# Designing an antibody Fv against a glyoxalase-like protein

The target is a glyoxalase-like domain-containing protein from Mycobacteriaceae.

Target sequence: MPSPIRAVVVETTDPGPLTRFWSQLTGLPVTREHPDYASLRQPAGFFVEFVRVGEPKTVPNRVHLALRDPPRSTDPEGNEIVAG

Starting Fv, numbered sequentially along each chain: VH: EVQLQESGPSLVKPSQTLSLTCSVTGDSIANGYWSWIRKFPGNKLEYMGYIYYGDITSYHPSLKSRISITRDTSKNQYYLQLNSVTTEDTATYYCASMYDGVWGAGTTVTVSS VL: DIVLTQSPATLSVTPGDSVSLSCRASQSVNGSVHWYQQKSHESPRLLIKYGSELESGIPSRFSGSGSGTDFTLSINSVETEDFGMYFCQQDLYYPETFGGGTKLEIK

Computed backbone of the complex, before any changes:
Amino acid sequence: MPSPIRAVVVETTDPGPLTRFWSQLTGLPVTREHPDYASLRQPAGFFVEFVRVGEPKTVPNRVHLALRDPPRSTDPEGNEIVAG
Amino acid sequence: EVQLQESGPSLVKPSQTLSLTCSVTGDSIANGYWSWIRKFPGNKLEYMGYIYYGDITSYHPSLKSRISITRDTSKNQYYLQLNSVTTEDTATYYCASMYDGVWGAGTTVTVSS
Amino acid sequence: DIVLTQSPATLSVTPGDSVSLSCRASQSVNGSVHWYQQKSHESPRLLIKYGSELESGIPSRFSGSGSGTDFTLSINSVETEDFGMYFCQQDLYYPETFGGGTKLEIK
């Protein structure tokens, strides 16, 4: 049986603000806003989850979220946004 | 399909630690978040807390000083410990996958001397 | 804590009636409200997620609506297997909370 993709997990030092940034950028509602864990949801049940970690980003991501006509190329933590 | 089953003692004495195990089949507990919920006499439900990726936990503020939720991903099990129980902790305890909306069958725990 | 107030506490109906159950949040929870059914001696069963999304395997006579603070579970033409307790739950804000429930019983 195939395993459906449930979420993309983004590690961050600051889940709340990063989740709100992506919510405003994508128009997706914040579905959870907890101290160490926050989330957005696509209507088809797919989540973008933001999980607190202690270490900042130091290298370019090997996985990217692609947006249609994105107004910027990075988020506040430097995660790359690609045009899809 | 995800299935969850609670196990542990049905009777615990006051001041002792309540320890429960949730055994999960049909999905890996390494991903998503996994919860403990209890139902008091009188049908009141309380969300006790969850464990998530990287062993991140979230606990109800009233329980924070005495609750611990842990996991063993190699056994696909997660655990509840509730320290210093009183008769007010008498309830039916459920483990649950809130992603899937699936709950275990529940286990009734009575705290009595 | 977000308080979810469910009304009515008890709803007595005849099979075939259509009913609506209310869940009101003490502050906006966006659309992060979920509805569960619990029959005697059973675990809760998810019916509706995120206000209006019918869970797979749930009969189409169940539907949900609302956002923000006011949420409604509707059952079109109640069947005998529908009697039991109904709970709403929010998970936007920590701690997650449940409503007090509505008992749907045969008249």

All structures and binding changes here come from a computational model that evaluates predicted interfaces, and none is measured.

## Design 1: heavy-chain A30->K and Y99->H

Once heavy-chain A30->K and Y99->H are made, the binder is predicted to grip the target about as tightly as the running best, the starting Fv, does. Position 30 makes no lasting contact as either residue. H99 keeps the tyrosine's packing against target R6 and F47, and trades a hydrogen bond to target E49 for one to R6. The smaller ring appears to be an adequate substitute. Neither substitution is kept.

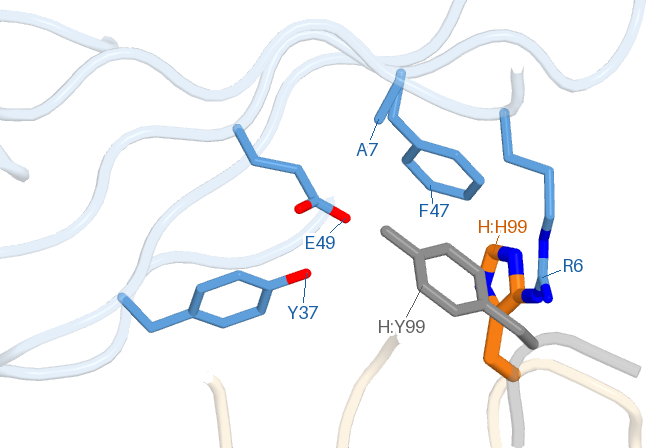
Heavy-chain Y99->H near target R6, F47 and E49, with the old side chain in gray, the new one in orange and target residues in blue. Only one of the repeated predictions is pictured each time, with dashes for its possible hydrogen bonds; the text goes by what most predictions agree on, which may be fewer bonds.

## Design 2: heavy-chain Y50->F and I56->F

With heavy-chain Y50->F and I56->F, predicted affinity stays level. Lacking a hydroxyl, F50 cannot hydrogen-bond to target H34, but it still packs there and also meets target R32. F56 rests on target V51, which isoleucine only grazed. Elsewhere, heavy-chain D100 loses its salt bridge to target R6. Gains and losses may cancel, and the starting Fv stands.

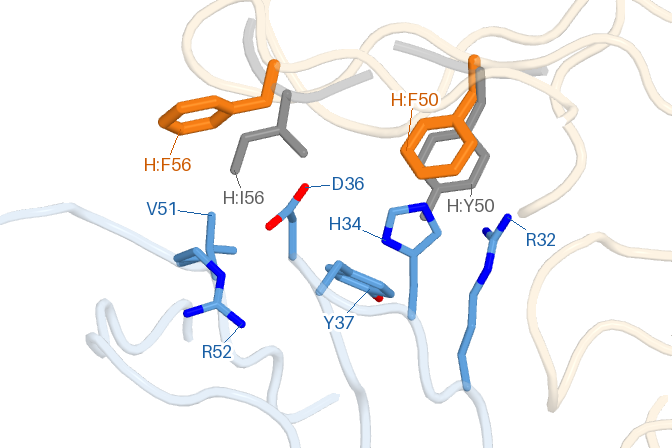
Heavy-chain Y50->F and I56->F beside target R32, H34 and V51.

## Design 3: heavy-chain I56->K and light-chain D91->S

The prediction for heavy-chain I56->K with light-chain D91->S is that binding is flat. K56 packs against target V51. Serine gives up the aspartate's salt bridge to target R32 and backbone hydrogen bond to target H34. New hydrogen bonds, from heavy-chain Y33 to target E49 and heavy-chain S58 to H34, may compensate. The pair is set aside.

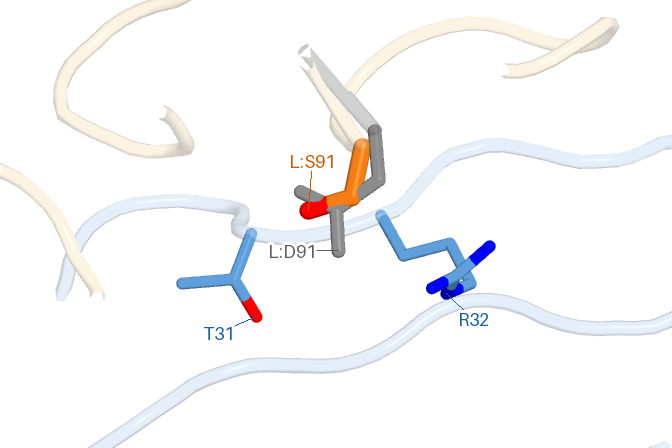
Light-chain D91->S beside target T31 and R32.

## Design 4: heavy-chain Y33->F and M98->E

Against the running best, the variant with heavy-chain Y33->F and M98->E wins on predicted affinity. F33 loses a hydrogen bond to target R32 but still packs against R32 and target Y37. Where methionine made no stable contact, E98 forms a salt bridge with R32, while the bridge from heavy-chain D100 to target R6 disappears. Placing another carboxylate by the positive R32 plausibly explains the gain, although the substitutions are not tested separately. Both enter the running best.

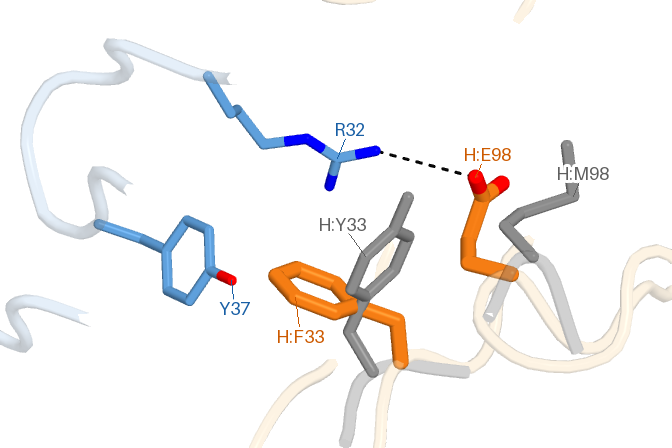
Heavy-chain Y33->F and M98->E beside target R32 and Y37.

## Design 5: heavy-chain Y52->L and light-chain Y93->K

Heavy-chain Y52->L with light-chain Y93->K seems neutral for predicted binding. Leucine keeps contact with target Y37 but loses target V51 and the hydrogen bond to target E49, which neighboring heavy-chain Y53 takes up. K93 forms a salt bridge with target E33, which tyrosine only brushed. That new charge pair brings no net benefit in this combination, and neither substitution is retained.

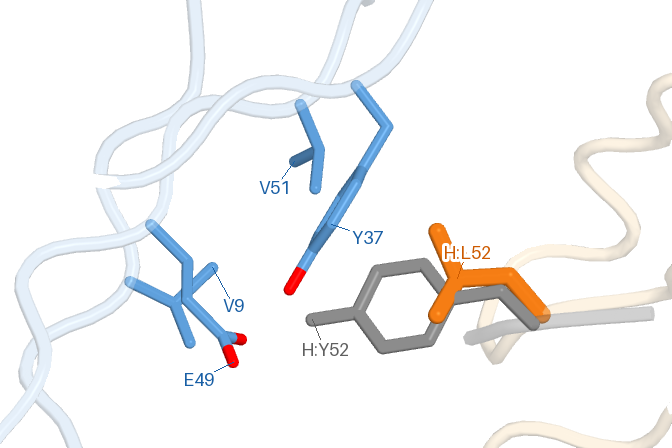
Heavy-chain Y52->L among target Y37, E49 and V51.

## Design 6: heavy-chain Y52->F, light-chain Y50->D and Y94->D

What heavy-chain Y52->F produces, together with light-chain Y50->D and Y94->D, is much weaker predicted binding. F52 preserves packing on target Y37 and V51, though not the hydrogen bond to target E49. Light-chain D50 gains a salt bridge to target R41 but abandons target T31 and F47. D94 pairs with target R32 and hydrogen-bonds to target H34, while heavy-chain Y50 stops packing on H34.

New salt bridges thus do not guarantee a gain. One possible cost is stripping water from carboxylates in a region already rich in the binder's acidic residues. Design 4 remains the running best.

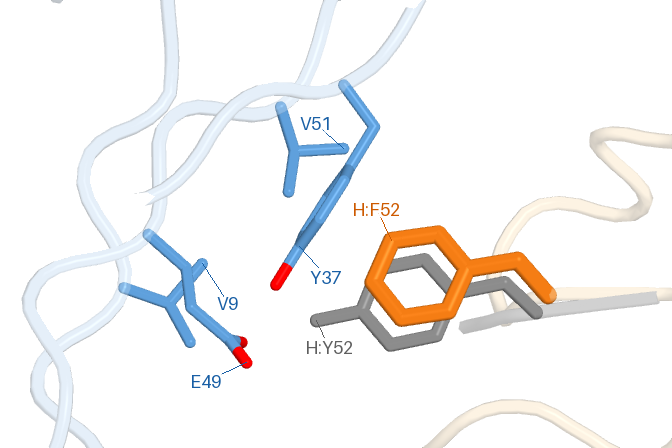
Heavy-chain Y52->F among target Y37, E49 and V51.

## Design 7: heavy-chain G54->W and I56->K

Once heavy-chain G54->W and I56->K are made, the binder is expected to grip the target more tightly than the running best does. Glycine made no lasting contact, whereas tryptophan lays its broad ring against target E11 and V51. K56 keeps the packing on V51 and adds a hydrogen bond to the backbone of target R52. Heavy-chain Y53 now packs on target V9 and hydrogen-bonds to target R6 and E49, as heavy-chain Y52 and Y99 lose their bonds to E49.

Fuller coverage of these target strands probably helps. Design 3 contained K56 without a gain, which hints at a role for tryptophan but does not isolate it. Both substitutions are carried forward.

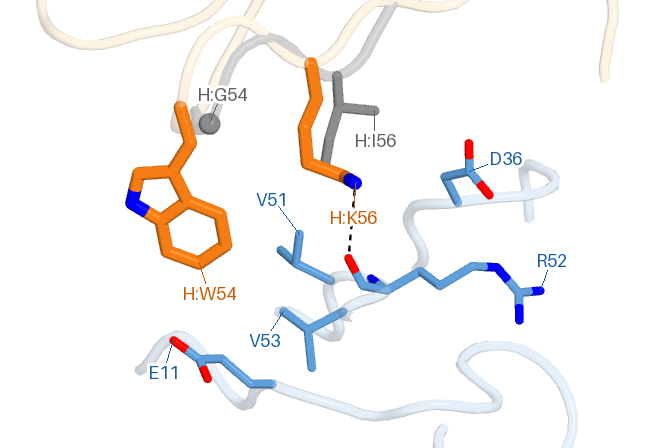
Heavy-chain G54->W and I56->K near target E11, V51 and R52.

## Design 8: heavy-chain Y52->A and light-chain Y94->L

For heavy-chain Y52->A with light-chain Y94->L, computed affinity registers as flat. Alanine no longer reaches target Y37, though heavy-chain W54 gains contact with target V9. L94 packs on target H34 and P35 as tyrosine did. Neither position appears to need an aromatic ring here. The running best is unchanged.

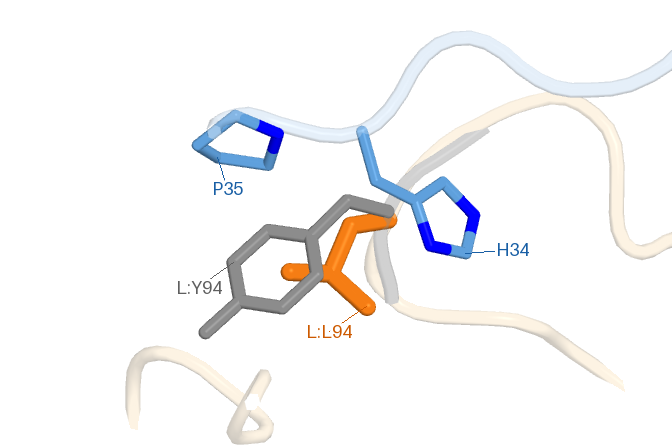
Light-chain Y94->L beside target H34 and P35.

## Design 9: light-chain E53->L and L92->K

The call for light-chain E53->L and L92->K is that predicted binding holds steady. Leucine at 53 forfeits the salt bridge to target R41, suggesting that this bridge is dispensable. K92 stops packing on target R32 but still lies against target V30 and T31. Its backbone hydrogen bond to the backbone of target E33 survives, as befits a bond that uses no side chain atoms. Neither substitution is adopted.

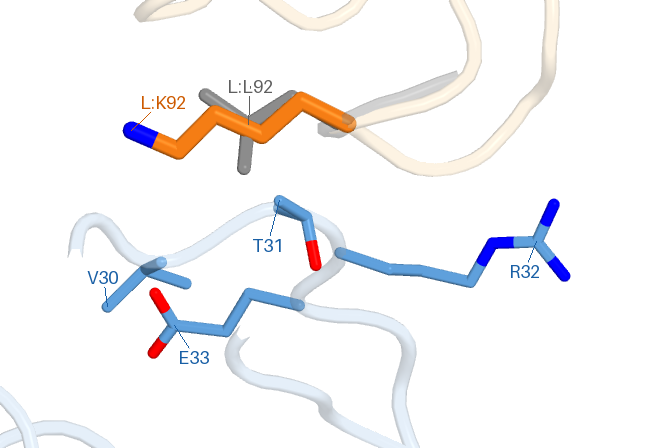
Light-chain L92->K along target V30, T31, R32 and E33.

## Design 10: heavy-chain Y52->F and Y99->S, light-chain L92->I

Against the running best, the variant with heavy-chain Y52->F and Y99->S and light-chain L92->I ties on predicted affinity. F52 packs on target Y37 and V51, and I92 reproduces leucine's contacts along target V30 to E33. Serine at 99 loses the packing on target R6, so that contact may contribute little. Design 7 stays in place.

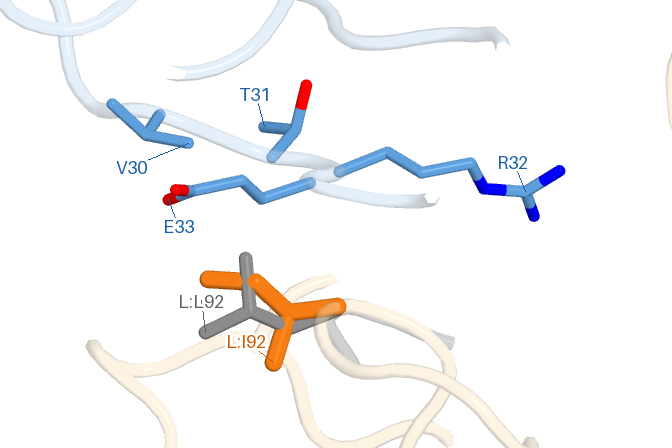
Light-chain L92->I along target V30, T31, R32 and E33.

## Design 11: heavy-chain Y52->F, light-chain Y50->R and Y94->F

Heavy-chain Y52->F with light-chain Y50->R and Y94->F appears to leave predicted binding where it was. F52 contacts target D36, Y37 and V51, and F94 preserves packing on target H34 and P35. Light-chain R50 loses target T31 and F47 and sits against the like-charged target R41, a tolerance the contacts do not explain.

Since this design shares both F52 and the lost T31 and F47 packing with design 6, the aspartates become the likelier cause of that earlier drop. Nothing is carried forward.

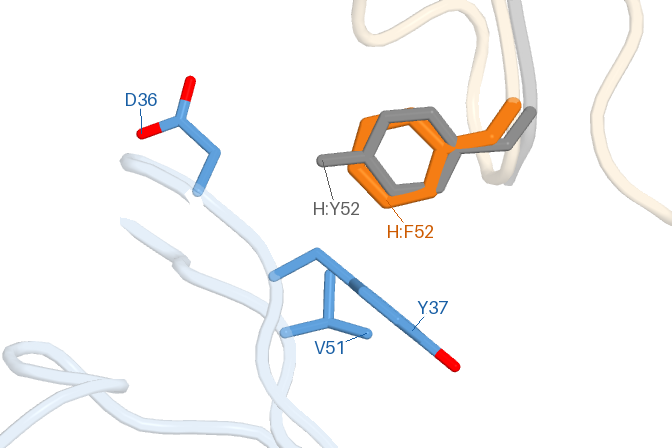
Heavy-chain Y52->F beside target D36, Y37 and V51.

## Design 12: light-chain S32->T, Y93->E and Y94->T

What light-chain S32->T, Y93->E and Y94->T produce is tighter predicted binding. T32 packs against target T31 in place of serine's hydrogen bond to that residue's backbone. E93, like the tyrosine before it, only skims target E33 and H34, while T94 largely withdraws from target H34 and P35. Heavy-chain Y52 regains contact with target V51.

Threonine's extra methyl group at 32 may improve the fit, but the contacts do not clearly account for the gain. All three substitutions join the running best.

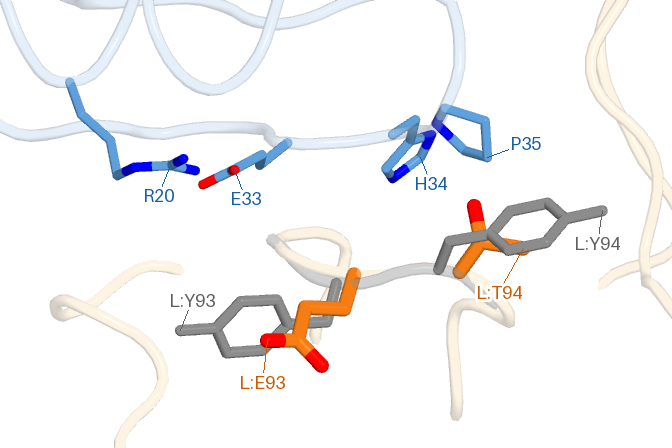
Light-chain Y93->E and Y94->T near target E33, H34 and P35.

## Design 13: heavy-chain Y50->L and Y99->F

Once heavy-chain Y50->L and Y99->F are made, the binder is predicted to grip the target far more loosely than the running best does. F99 still packs on target R6, but L50 loses both the packing and the hydrogen bond at target H34. Heavy-chain Y52 and Y53 also lose packing on target V51, V9 and E49.

Position 99 has tolerated histidine and serine, and position 50 phenylalanine, so removing the ring against H34 is the more likely cause. Both substitutions are discarded.

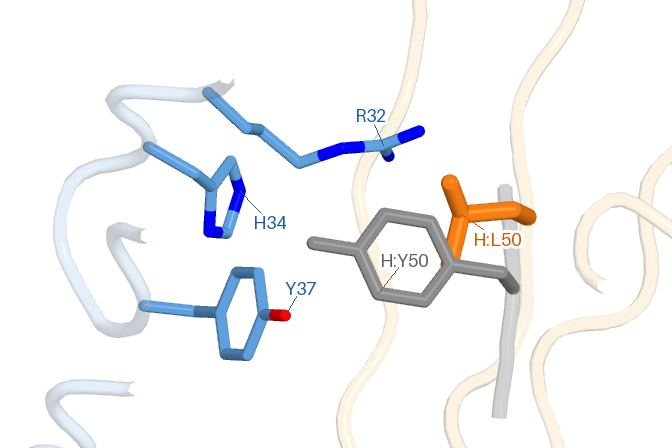
Heavy-chain Y50->L near target R32, H34 and Y37.

## Design 14: heavy-chain F33->Y, light-chain T32->Q and E93->Y

With heavy-chain F33->Y and light-chain T32->Q and E93->Y, predicted affinity goes down. The restored hydroxyl of Y33 hydrogen-bonds to target Y37 and E49. Q32 packs on target T31 and bonds to its backbone, and Y93 packs on target E33. Light-chain Y50 loses contact with T31, perhaps crowded out by glutamine. These mostly added contacts do not explain the decline, and design 12 remains the running best.

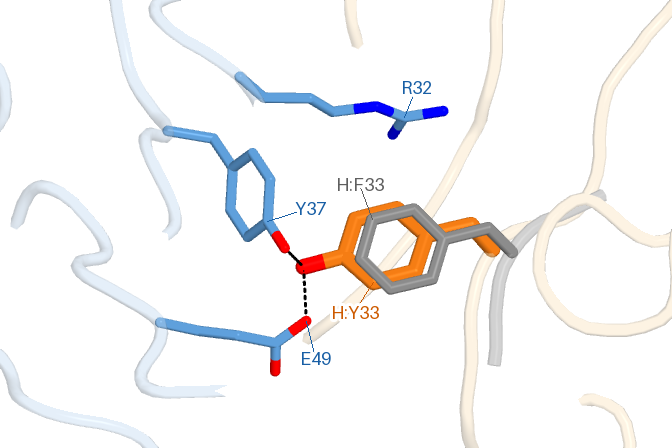
Heavy-chain F33->Y near target R32, Y37 and E49.

## Design 15: heavy-chain Y53->R and S58->P, light-chain T94->R

The prediction for heavy-chain Y53->R and S58->P with light-chain T94->R is that binding falls sharply. R53 loses tyrosine's packing and hydrogen bond at target E49 and only grazes target V9. P58 makes little contact, but proline may distort the backbone, and nearby heavy-chain K56 does let go of target V51 and R52. R94 packs on target H34 and P35 while bringing positive charge toward the target R32 region. Any of these could contribute, and none is kept.

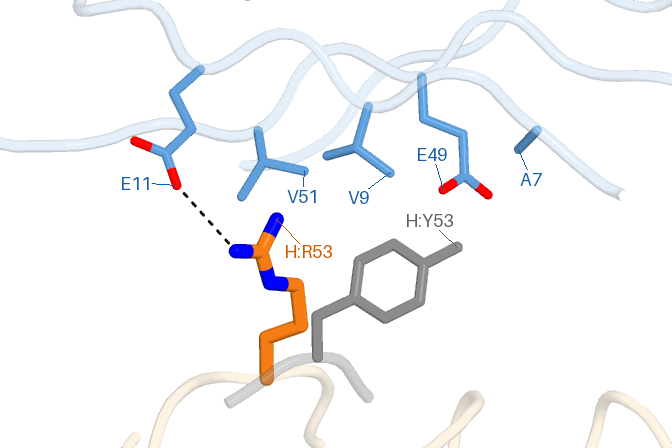
Heavy-chain Y53->R near target V9, E11 and E49.

## Design 16: heavy-chain E98->K and light-chain N30->D

Against the running best, the variant with heavy-chain E98->K and light-chain N30->D loses heavily on predicted affinity. K98 replaces the salt bridge to target R32 with a like-charge encounter, and heavy-chain Y50 shifts from target H34 to R32. D30 loses the hydrogen bond to the backbone of target V30, presumably because aspartate lacks asparagine's amide donor. Repulsion at R32 would agree with design 4, although D30 may share the responsibility. Neither substitution is kept.

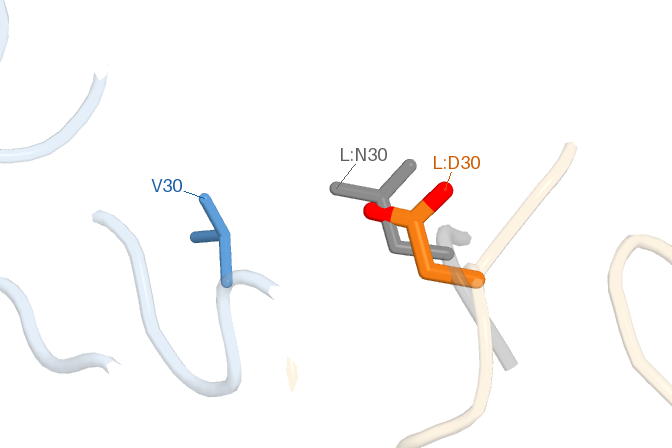
Light-chain N30->D beside target V30.

## What this target wants from a binder

The overall best is design 12, which has a confidently modelled interface and is predicted to bind far better than the starting Fv. It carries heavy-chain Y33->F, G54->W, I56->K and M98->E, and light-chain S32->T, Y93->E and Y94->T.

Final sequence: VH: EVQLQESGPSLVKPSQTLSLTCSVTGDSIANGFWSWIRKFPGNKLEYMGYIYYWDKTSYHPSLKSRISITRDTSKNQYYLQLNSVTTEDTATYYCASEYDGVWGAGTTVTVSS VL: DIVLTQSPATLSVTPGDSVSLSCRASQSVNGTVHWYQQKSHESPRLLIKYGSELESGIPSRFSGSGSGTDFTLSINSVETEDFGMYFCQQDLETPETFGGGTKLEIK

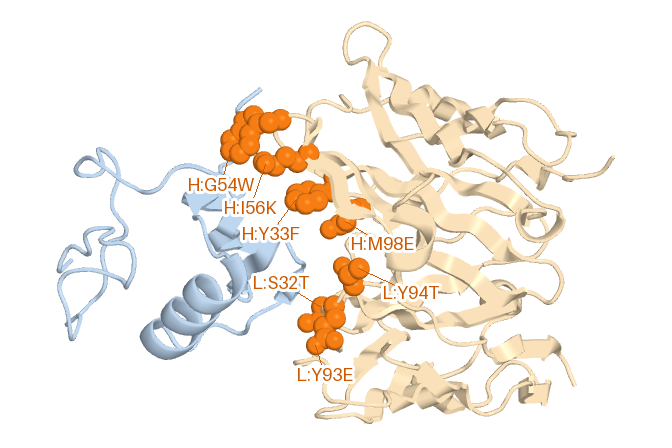
The final complex, with the target in pale blue, the binder in pale orange and side chains that differ from the start as orange spheres.

The predictions favor negative charge around target R32, supplied by heavy-chain E98 with light-chain D91 and E96, and an aromatic ring at heavy-chain 50 against target H34. They also favor broad coverage of target V9, E11, E49 and V51 by heavy-chain Y53 and W54, with K56 reaching the backbone of target R52. Heavy-chain F33 covers target Y37. Along target V30 to E33, the favored arrangement is a hydrogen bond donor at light-chain 30, a compact threonine at 32 and backbone pairing at 92.

Heavy-chain 52 and 99 and light-chain 53 appear permissive, and light-chain 94 accepts several uncharged residues. The predictions argue against positive charge at heavy-chain 98 and losing the ring at heavy-chain 50. More tentatively, they disfavor arginine at heavy-chain 53, proline at heavy-chain 58, aspartate at light-chain 30 or 50, and either charge at light-chain 94. Because every design combines substitutions, each of these single-position preferences remains an inference.